# Mutating a nanobody against ribosome-binding factor A

The target was ribosome-binding factor A from Planctomycetota: MTRRLEKVKGLIEQEISKVILYKLQDPRINLAATLTRVEPSPDLRMAKVFVSIKGDESTQKDILYALRHAKGYIQSEIASHLQLKNTPSLTFYLDEGKRKVGMSWN

The starting binder was a nanobody (VHH): QVQLVQSGGGLVQAGGSLRLSCAASVRVTSLNLIGWYRQAPGKQRELVADIDSDGETYYADSGKGRFTISRDNAKNTVYLQMNRLKPEDTAVYYCHASLYSRRAEDAWGQGTQVTVSS

In silico complex, binder last:
């Protein structure tokens, strides 16, 4: 895995950012969530999508669920704009770093 | 357009188990999400669990560790296994499906009563 994977990662990041900012019709997501990075699997079948979300823990959980509701739409936008062999299955994660107290990683 | 037909439910003692079923009129893998909400008297309808087209599951905190969602793609059916039931789980349970869309398009099952006696 190599330059091709890094190029595809960049293309996926660009497309997801456009969908989050401009294409979704969900103001919870549009106003509060920003893509920070994507970690695709080497075979491009899956990708971890990290987002920064404004707000408290309750708000962050609501917006992560809203992204899960939009997952199918986001995946179909990637498929239509990128000529990938397979559409990667997306999983969304909060990218805020770990809280120090009570967490296993910081 | 999408029809969701529920079965299962009923009366059970606390600590018991029930399995809910929901049959879809389309392939469940063509749905964005399918799962269950519940509504107790005087309360808002709340998410219980769902499964997406890729098979990834989500569980609300109220049933986490006690409830298991699964699907049978050949039968176009999704199941909710509810174990160690509590009186607080008493509610009407609704199967729910979300379609791929820029806007949410939803289908709802008819509802089934689950009653957990102490």
């Amino acid at each position: 895995m190599t330059r091709r994977l890094e190029k595809v990662k960049g293309l996926i990041e660009q497309e997801i950012s456009k969908v989050i900012l401009y294409k979704l019709q969900d103001p919870r997501i549009n106003l509060a969530a920003t893509l920070t990075r994507v970690e695709p699997s080497p075979d491009l079948r899956m990708a971890k999508v990290f987002v920064s979300i404004k707000g408290d823990e309750s708000t962050q959980k609501d917006i992560l669920y809203a992204l899960r509701h939009a997952k199918g739409y986001i995946q179909s936008e990637i498929a239509s704009h990128l000529q990938l062999k397979n559409t990667p299955s997306l999983t969304f994660y909060l990218d805020e770093g770990k809280r120090k107290v009570g967490m296993s990683w910081n | 357009q999408v029809q969701l037909v529920q079965s299962g439910g009923g009366l059970v003692q606390a600590g018991g188990s029930l399995r809910l079923s929901c049959a879809a009129s389309v392939r469940v893998t063509s749905l964005n999400l399918i799962g269950w909400y519940r509504q107790a008297p005087g309360k808002q309808r709340e998410l219980v669990a769902d499964i997406d087209s890729d098979g990834e599951t989500y569980y609300a905190d109220s049933g986490k560790g006690r409830f298991t969602i699964s699907r049978d793609n050949a039968k176009n059916t999704v199941y909710l296994q509810m174990n160690r039931l509590k009186p607080e789980d008493t509610a009407v349970y609704y199967c729910h499906a979300s379609l791929y869309s820029r806007r949410a398009e939803d289908a709802w099952g008819q509802g089934t009563q689950v009653t957990v006696s102490s």

The site discussed here included a helical stretch of the target carrying Tyr65, Arg68, His69, Lys71 and Tyr73, a neighbouring segment from Tyr22 to Ile29, and Ser89 on a strand. Numbering runs sequentially along each chain and follows no antibody scheme. All structures and binding outcomes below were computed, so experiments might tell a different story.

Each step mutated the best design so far, called the baseline. Mutated residues always belong to the binder.

## The binding loops: CDR1, CDR2 and CDR3

Step 1 changed Asp52 to Glu and Asp54 to Ser in CDR2. The starting nanobody could not be placed reliably on the target, so none of its residues had trustworthy contacts. Binding-wise, the variant was predicted to be impaired. One acidic side chain had been lengthened and another removed, but the placement stayed uncertain and offered no explanation.

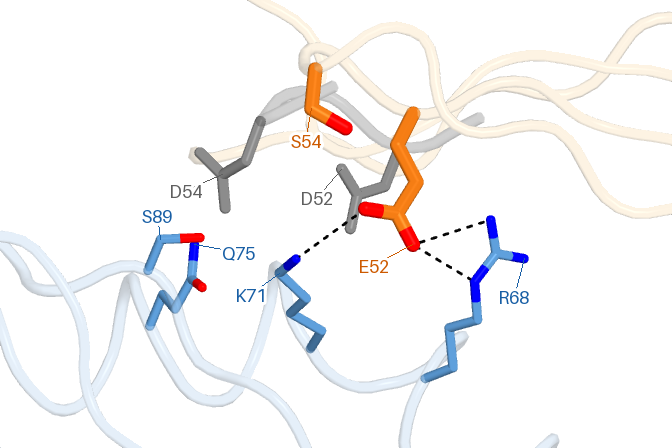
Asp52 to Glu and Asp54 to Ser, with old side chains in gray, new ones in orange, and target Arg68, Lys71, Gln75 and Ser89 in blue. Dashes in these pictures mark polar contacts in a single prediction; the discussion ignores those that don't recur across predictions.

Step 2 altered CDR2 with Asp50 to Asn and Asp54 to Pro. What followed for modelled binding was impairment, again without a dependable structure. The pair removed negative charge and restricted the backbone, and either could have mattered.

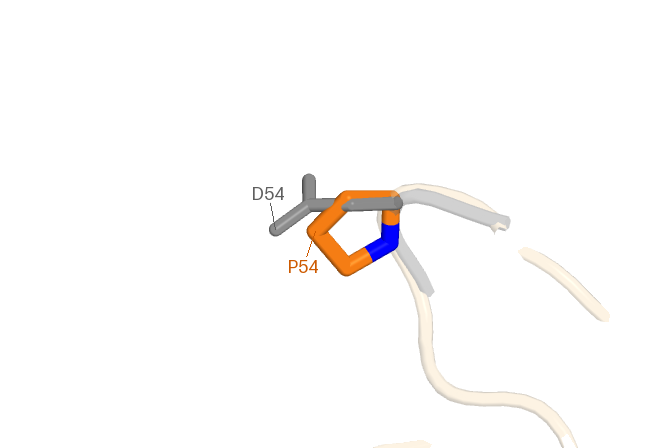
Asp54 to Pro, with the old binder laid onto the new pose and no target residue near enough to draw.

Step 3 introduced Arg102 to Ser in CDR3, and the result was a decline in predicted binding. This single mutation suggested that the long, positive side chain offered something serine could not, although no reliable pose showed what.

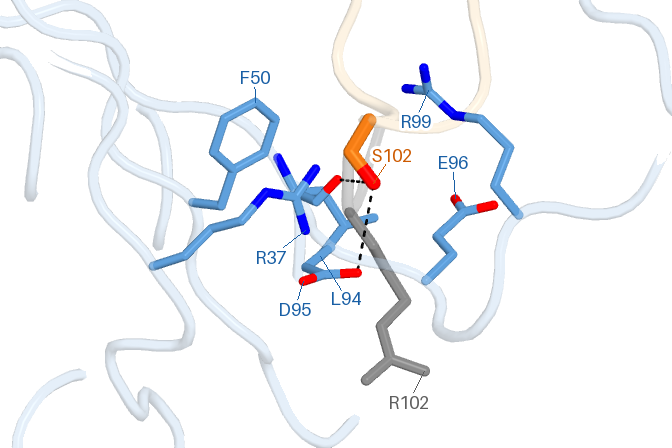
Arg102 to Ser, with the old binder overlaid on the new pose, near target Arg37, Phe50, Asp95 and Glu96.

Step 4 combined Asn32 to Leu in CDR1 with Asp54 to Ser in CDR2. The baseline was expected to remain the better binder. With the variant's position unresolved, the added hydrophobic group and the lost charge could not be judged separately.

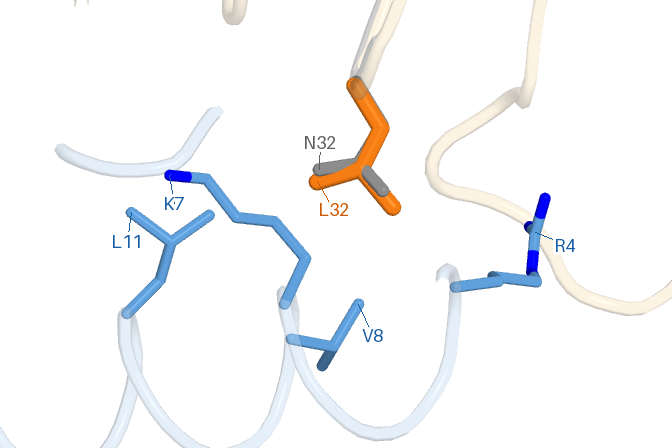
Asn32 to Leu, with the old binder overlaid on the new pose, near target Arg4, Lys7, Val8 and Leu11.

Step 5 paired Asp54 to Gly in CDR2 with Tyr100 to Phe in CDR3, removing a carboxylate and a hydroxyl. The computed effect on affinity was detrimental, and no clear binding mode emerged. Every replacement of Asp54 so far had fared worse, though always alongside another mutation.

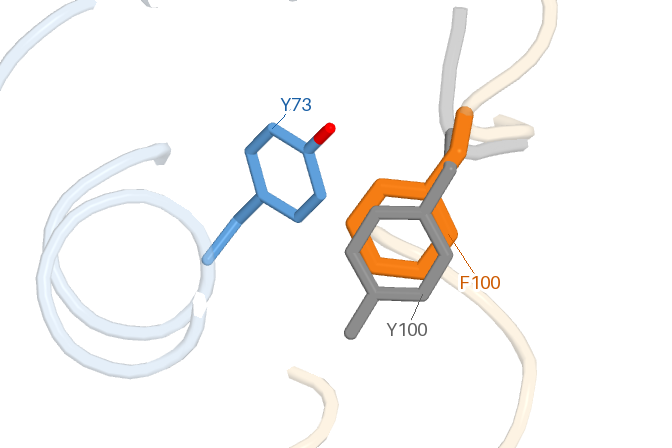
Tyr100 to Phe beside target Tyr73, with the old binder superimposed on the new pose.

Step 6 changed Leu33 to His in CDR1 and Ser101 to Asn in CDR3. Predicted binding trailed that of the baseline, which was still the starting sequence. Losing a hydrophobic side chain may have hurt, but the complex was too uncertain to say.

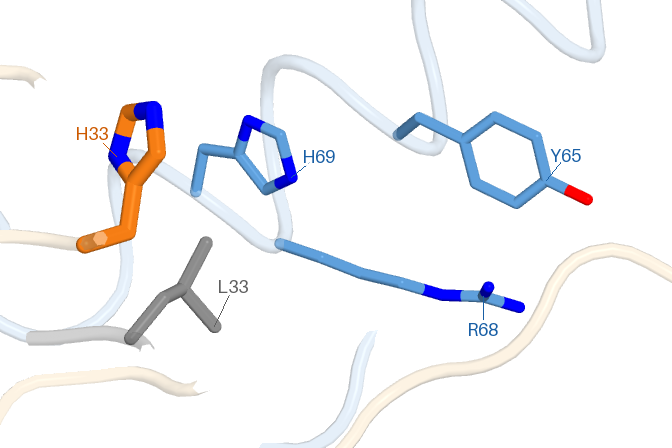
Leu33 to His, with target Tyr65, Arg68 and His69.

Step 7 changed Ser53 to Asn in CDR2 and Ala104 to Pro in CDR3. In predicted binding, this variant was greatly improved, and it became the baseline. The nanobody now had a credible pose, with Pro104 resting against target Asp26 and Asn53 just brushing target Lys71, Gly72 and Gln75. Proline limits backbone motion, so it may have held CDR3 in a shape that suited the target loop. Neither mutation was tried alone, however, so the gain belonged to the pair.

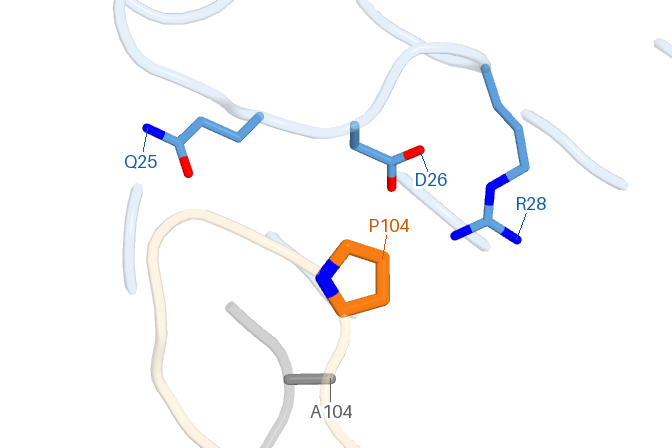
Ala104 to Pro, with target Gln25, Asp26 and Arg28.

## Along the target helix, from Arg68 to Tyr73

Step 8 changed Tyr58 to Gln in CDR2, where the tyrosine had only grazed target Arg68. What followed was essentially no net effect on modelled binding, and the baseline stayed. Gln58 lay more fully against Arg68, but that brought no evident benefit. The aromatic ring seemed dispensable here.

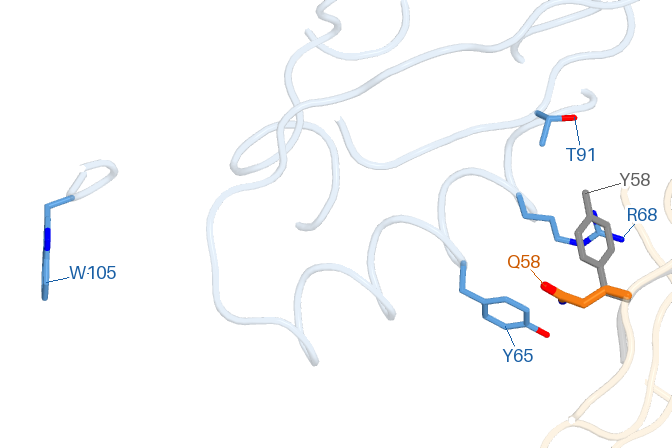
Tyr58 to Gln, with target Tyr65, Arg68, Thr91 and Trp105.

Step 9 introduced Asn53 to Phe and Ser98 to Lys. Asn53 had skimmed target Lys71, Gly72 and Gln75, while Ser98 in CDR3 had sat against target His69 and hydrogen-bonded to it. The result was a steep decline in predicted binding, and the pose became unreliable. Both replacements added bulk, and lysine brought positive charge toward an already basic helix. Crowding or repulsion was plausible, though neither mutation could be singled out.

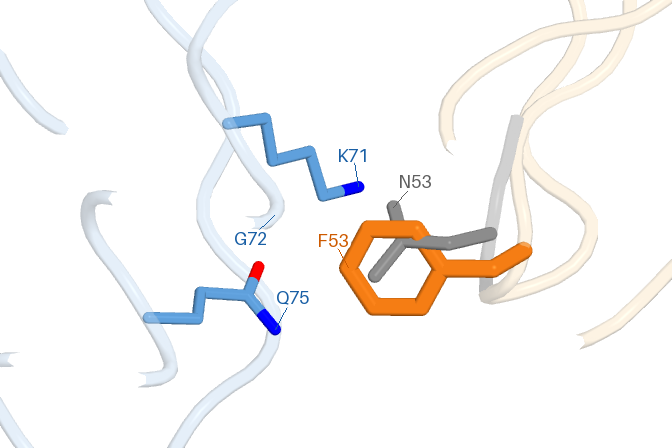
Asn53 to Phe, with target Lys71, Gly72 and Gln75.

Step 10 changed Leu33 to Phe and Tyr100 to Lys. Leu33 had nestled against target Arg68 and His69, and Tyr100 had made light contact with target Tyr73. The baseline was predicted to be the better binder by far. The variant could no longer be placed with confidence. A rigid ring may have fitted poorly in the leucine's space, or a positive lysine may have been a poor substitute for an aromatic side chain beside this helix.

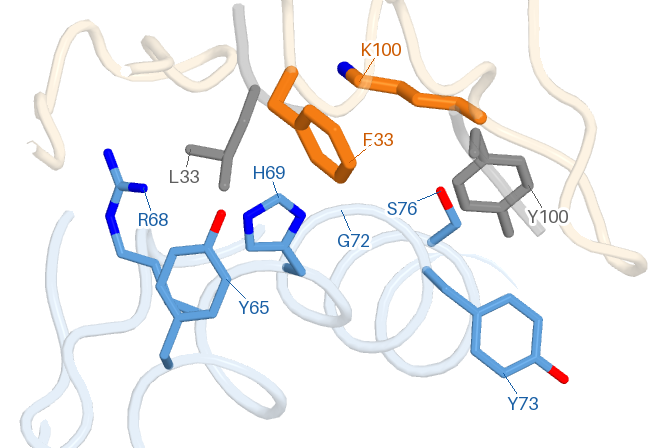
Tyr100 to Lys and Leu33 to Phe, with target residues including Tyr65, Arg68, His69 and Tyr73.

Step 11 tried Ser98 to Gln alone, replacing the serine that touched and hydrogen-bonded to target His69. The expected effect on affinity was detrimental. Gln98 kept both kinds of contact, but its surroundings shifted. Binder Ser101 gained packing with target Ala70 and Gly72 and a hydrogen bond to the Tyr73 backbone. Meanwhile, binder Asp54 lost its hydrogen bond to target Ser89, and binder Arg102 stopped leaning on target Lys23. The longer side chain probably nudged the loops into a less favourable fit.

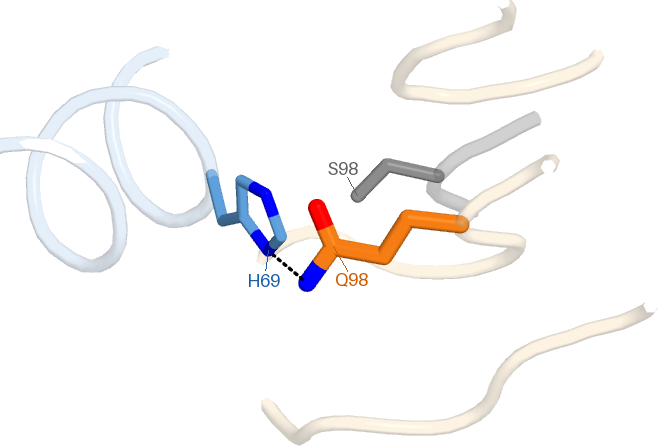
Ser98 to Gln, beside target His69.

Step 12 combined Asp54 to Gln with Asp106 to Glu. Asp54 had formed a salt bridge with target Lys71 and a hydrogen bond to target Ser89, while Asp106 in CDR3 had scarcely reached target His69. Computed binding fell short of the baseline's. Gln54 still hydrogen-bonded to Ser89 and now lay against it, but a neutral amide could not keep the salt bridge. Glu106 had no consistent target contact, and binder Asp52 lost its salt bridge to target Arg68. Weaker charge pairing was a likely cause, although Glu106 may have contributed.

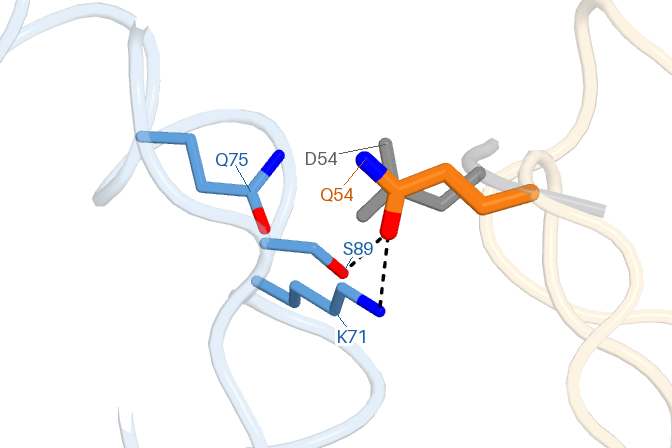
Asp54 to Gln, with target Lys71, Gln75 and Ser89.

Step 13 changed Ser98 to Gly, removing the side chain that hydrogen-bonded to target His69. Binding-wise, the variant was predicted to be improved, and it became the baseline. Gly98 hardly touched His69, but the backbone of binder Leu99 gained a hydrogen bond to that histidine, while binder Asn32 lost one to its backbone. Extra room or flexibility may have let the CDR3 main chain settle against the helix. That reading also fitted the poorer results with glutamine and, in a paired mutation, lysine.

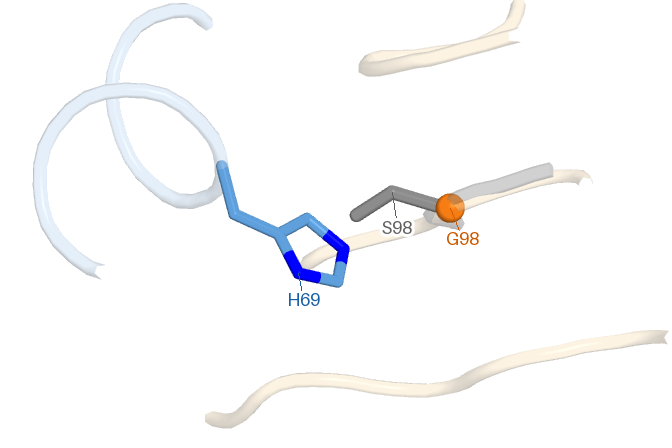
Ser98 to Gly, beside target His69.

## CDR3 and the target segment around Gln25

Step 14 changed Arg102 to Gln. The arginine had hydrogen-bonded to the backbone of target Tyr22 and Lys23, lain against target Lys23, Gln25 and Tyr73, and shared a backbone-to-backbone hydrogen bond with Gln25. No appreciable change in predicted binding followed, so Arg102 stayed.

Gln102 kept the bonds to the Lys23 and Gln25 backbones, still rested on Gln25 and Tyr73, and added a hydrogen bond to Gln25. Reach and hydrogen bonding therefore seemed more important than charge. The decline with the short serine in step 3 agreed, although that came from a different baseline.

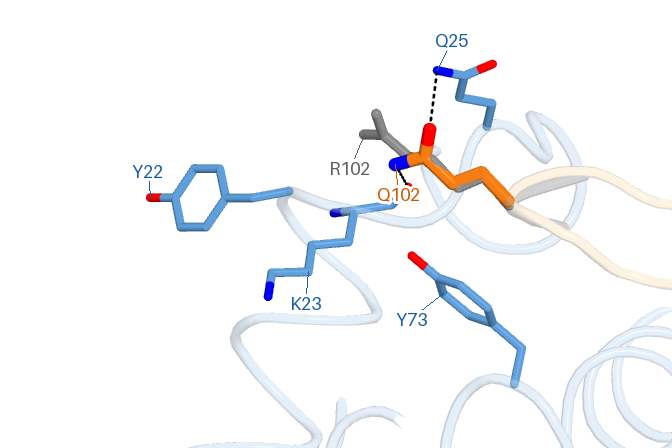
Arg102 to Gln, with target Tyr22, Lys23, Gln25 and Tyr73.

## CDR2 and CDR3 around target Arg68 and His69

Step 15 introduced Asp50 to Gln in CDR2, where the aspartate had formed a salt bridge with target Arg68. The result was a decline in modelled binding. Gln50 hydrogen-bonded to target Tyr65 and Arg68 and lay against Tyr65, while binder Asp54 and Tyr58 gained packing with target Lys71 and Arg68, respectively. However, Arg68 lost its salt bridge with binder Asp52, its packing with Leu33 and its hydrogen bond to the Glu56 backbone. Asp50 probably held the arginine where these other binder residues could reach it, and the new contacts did not compensate.

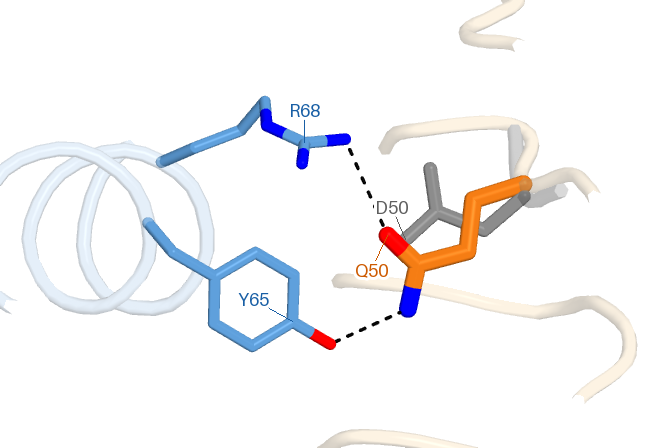
Asp50 to Gln, with target Tyr65 and Arg68.

Step 16 changed Thr57 to Ile in CDR2 and Ser101 to Asp in CDR3. The old residues had made only glancing contact with target Arg68 and Tyr73, respectively. The baseline was predicted to be outperformed, and both mutations were carried forward. The new residues touched the same partners just as lightly, so contacts did not explain the gain. Isoleucine might have steadied the local backbone, or aspartate might have suited the basic surface.

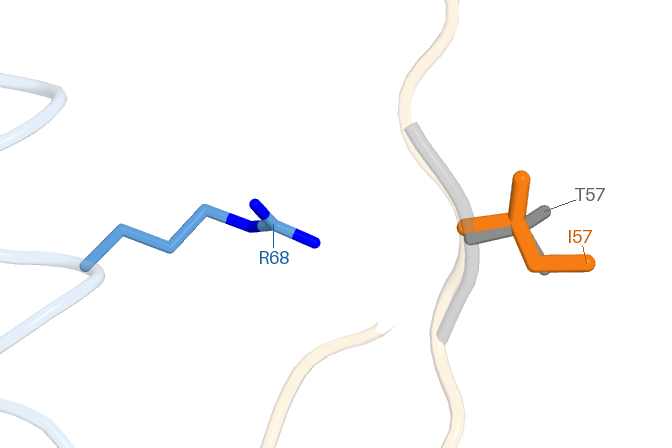
Thr57 to Ile, beside target Arg68.

Step 17 changed Glu105 to Pro in CDR3, where the glutamate had only brushed target His69. The predicted effect on affinity was strongly detrimental, and no dependable pose remained. With so little direct contact to lose, loop shape was a likely cause. A proline directly after Pro104 would remove a backbone hydrogen-bond donor and constrain the chain further. The lost negative charge may also have mattered.

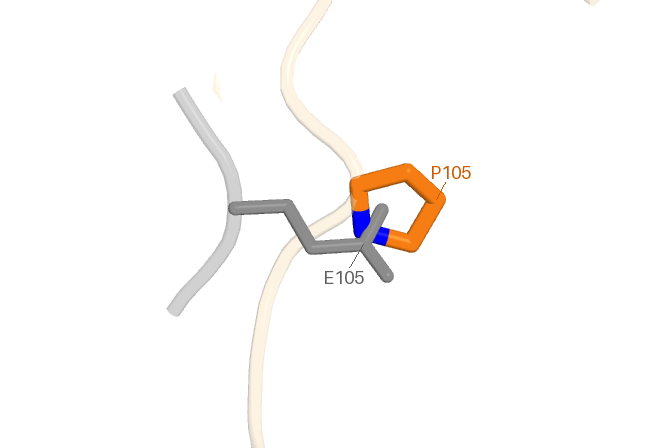
Glu105 to Pro, with no target residue near enough to draw.

## What this target wants from a binder

The best design came from step 16: QVQLVQSGGGLVQAGGSLRLSCAASVRVTSLNLIGWYRQAPGKQRELVADIDNDGEIYYADSGKGRFTISRDNAKNTVYLQMNRLKPEDTAVYYCHAGLYDRRPEDAWGQGTQVTVSS

It carried Ser53 to Asn, Thr57 to Ile, Ser98 to Gly, Ser101 to Asp and Ala104 to Pro. Its predicted binding was far better than that of the starting nanobody, though confidence in the interface was only moderate.

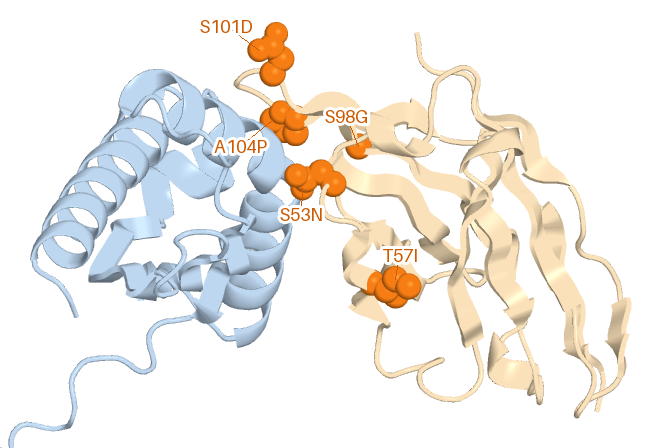
The whole final complex, with the target in pale blue, the binder in pale orange, and side chains that differ from the start as orange spheres.

The predictions favoured an acidic CDR2 facing the target's basic helix. Binder Asp50 paired with Arg68, Asp54 with Lys71, and Asp52 with both. Beside them, binder Leu33 supplied hydrophobic packing against target Tyr65, Arg68 and His69. Tyr65 also met the nanobody framework, hydrogen-bonding to Tyr37 and resting against Leu47, neither of which was mutated.

In CDR3, the predictions favoured glycine at 98 and a long hydrogen-bonding side chain at 102, either arginine or glutamine. In the final model, the aromatic Tyr100 lay against target Leu24, Asp26, His69, Ala70 and Tyr73 and hydrogen-bonded to Asp26, while binder Arg103 and Pro104 engaged target Gln25 and Asp26, respectively. Asn53 with Pro104, and Ile57 with Asp101, were supported only as pairs.

The predictions argued most directly against neutralising Asp50, enlarging residue 98, shortening residue 102 to serine, or putting proline at 105. They also favoured keeping Leu33, Asp54 and Tyr100, with less certainty because those were only ever changed alongside other residues.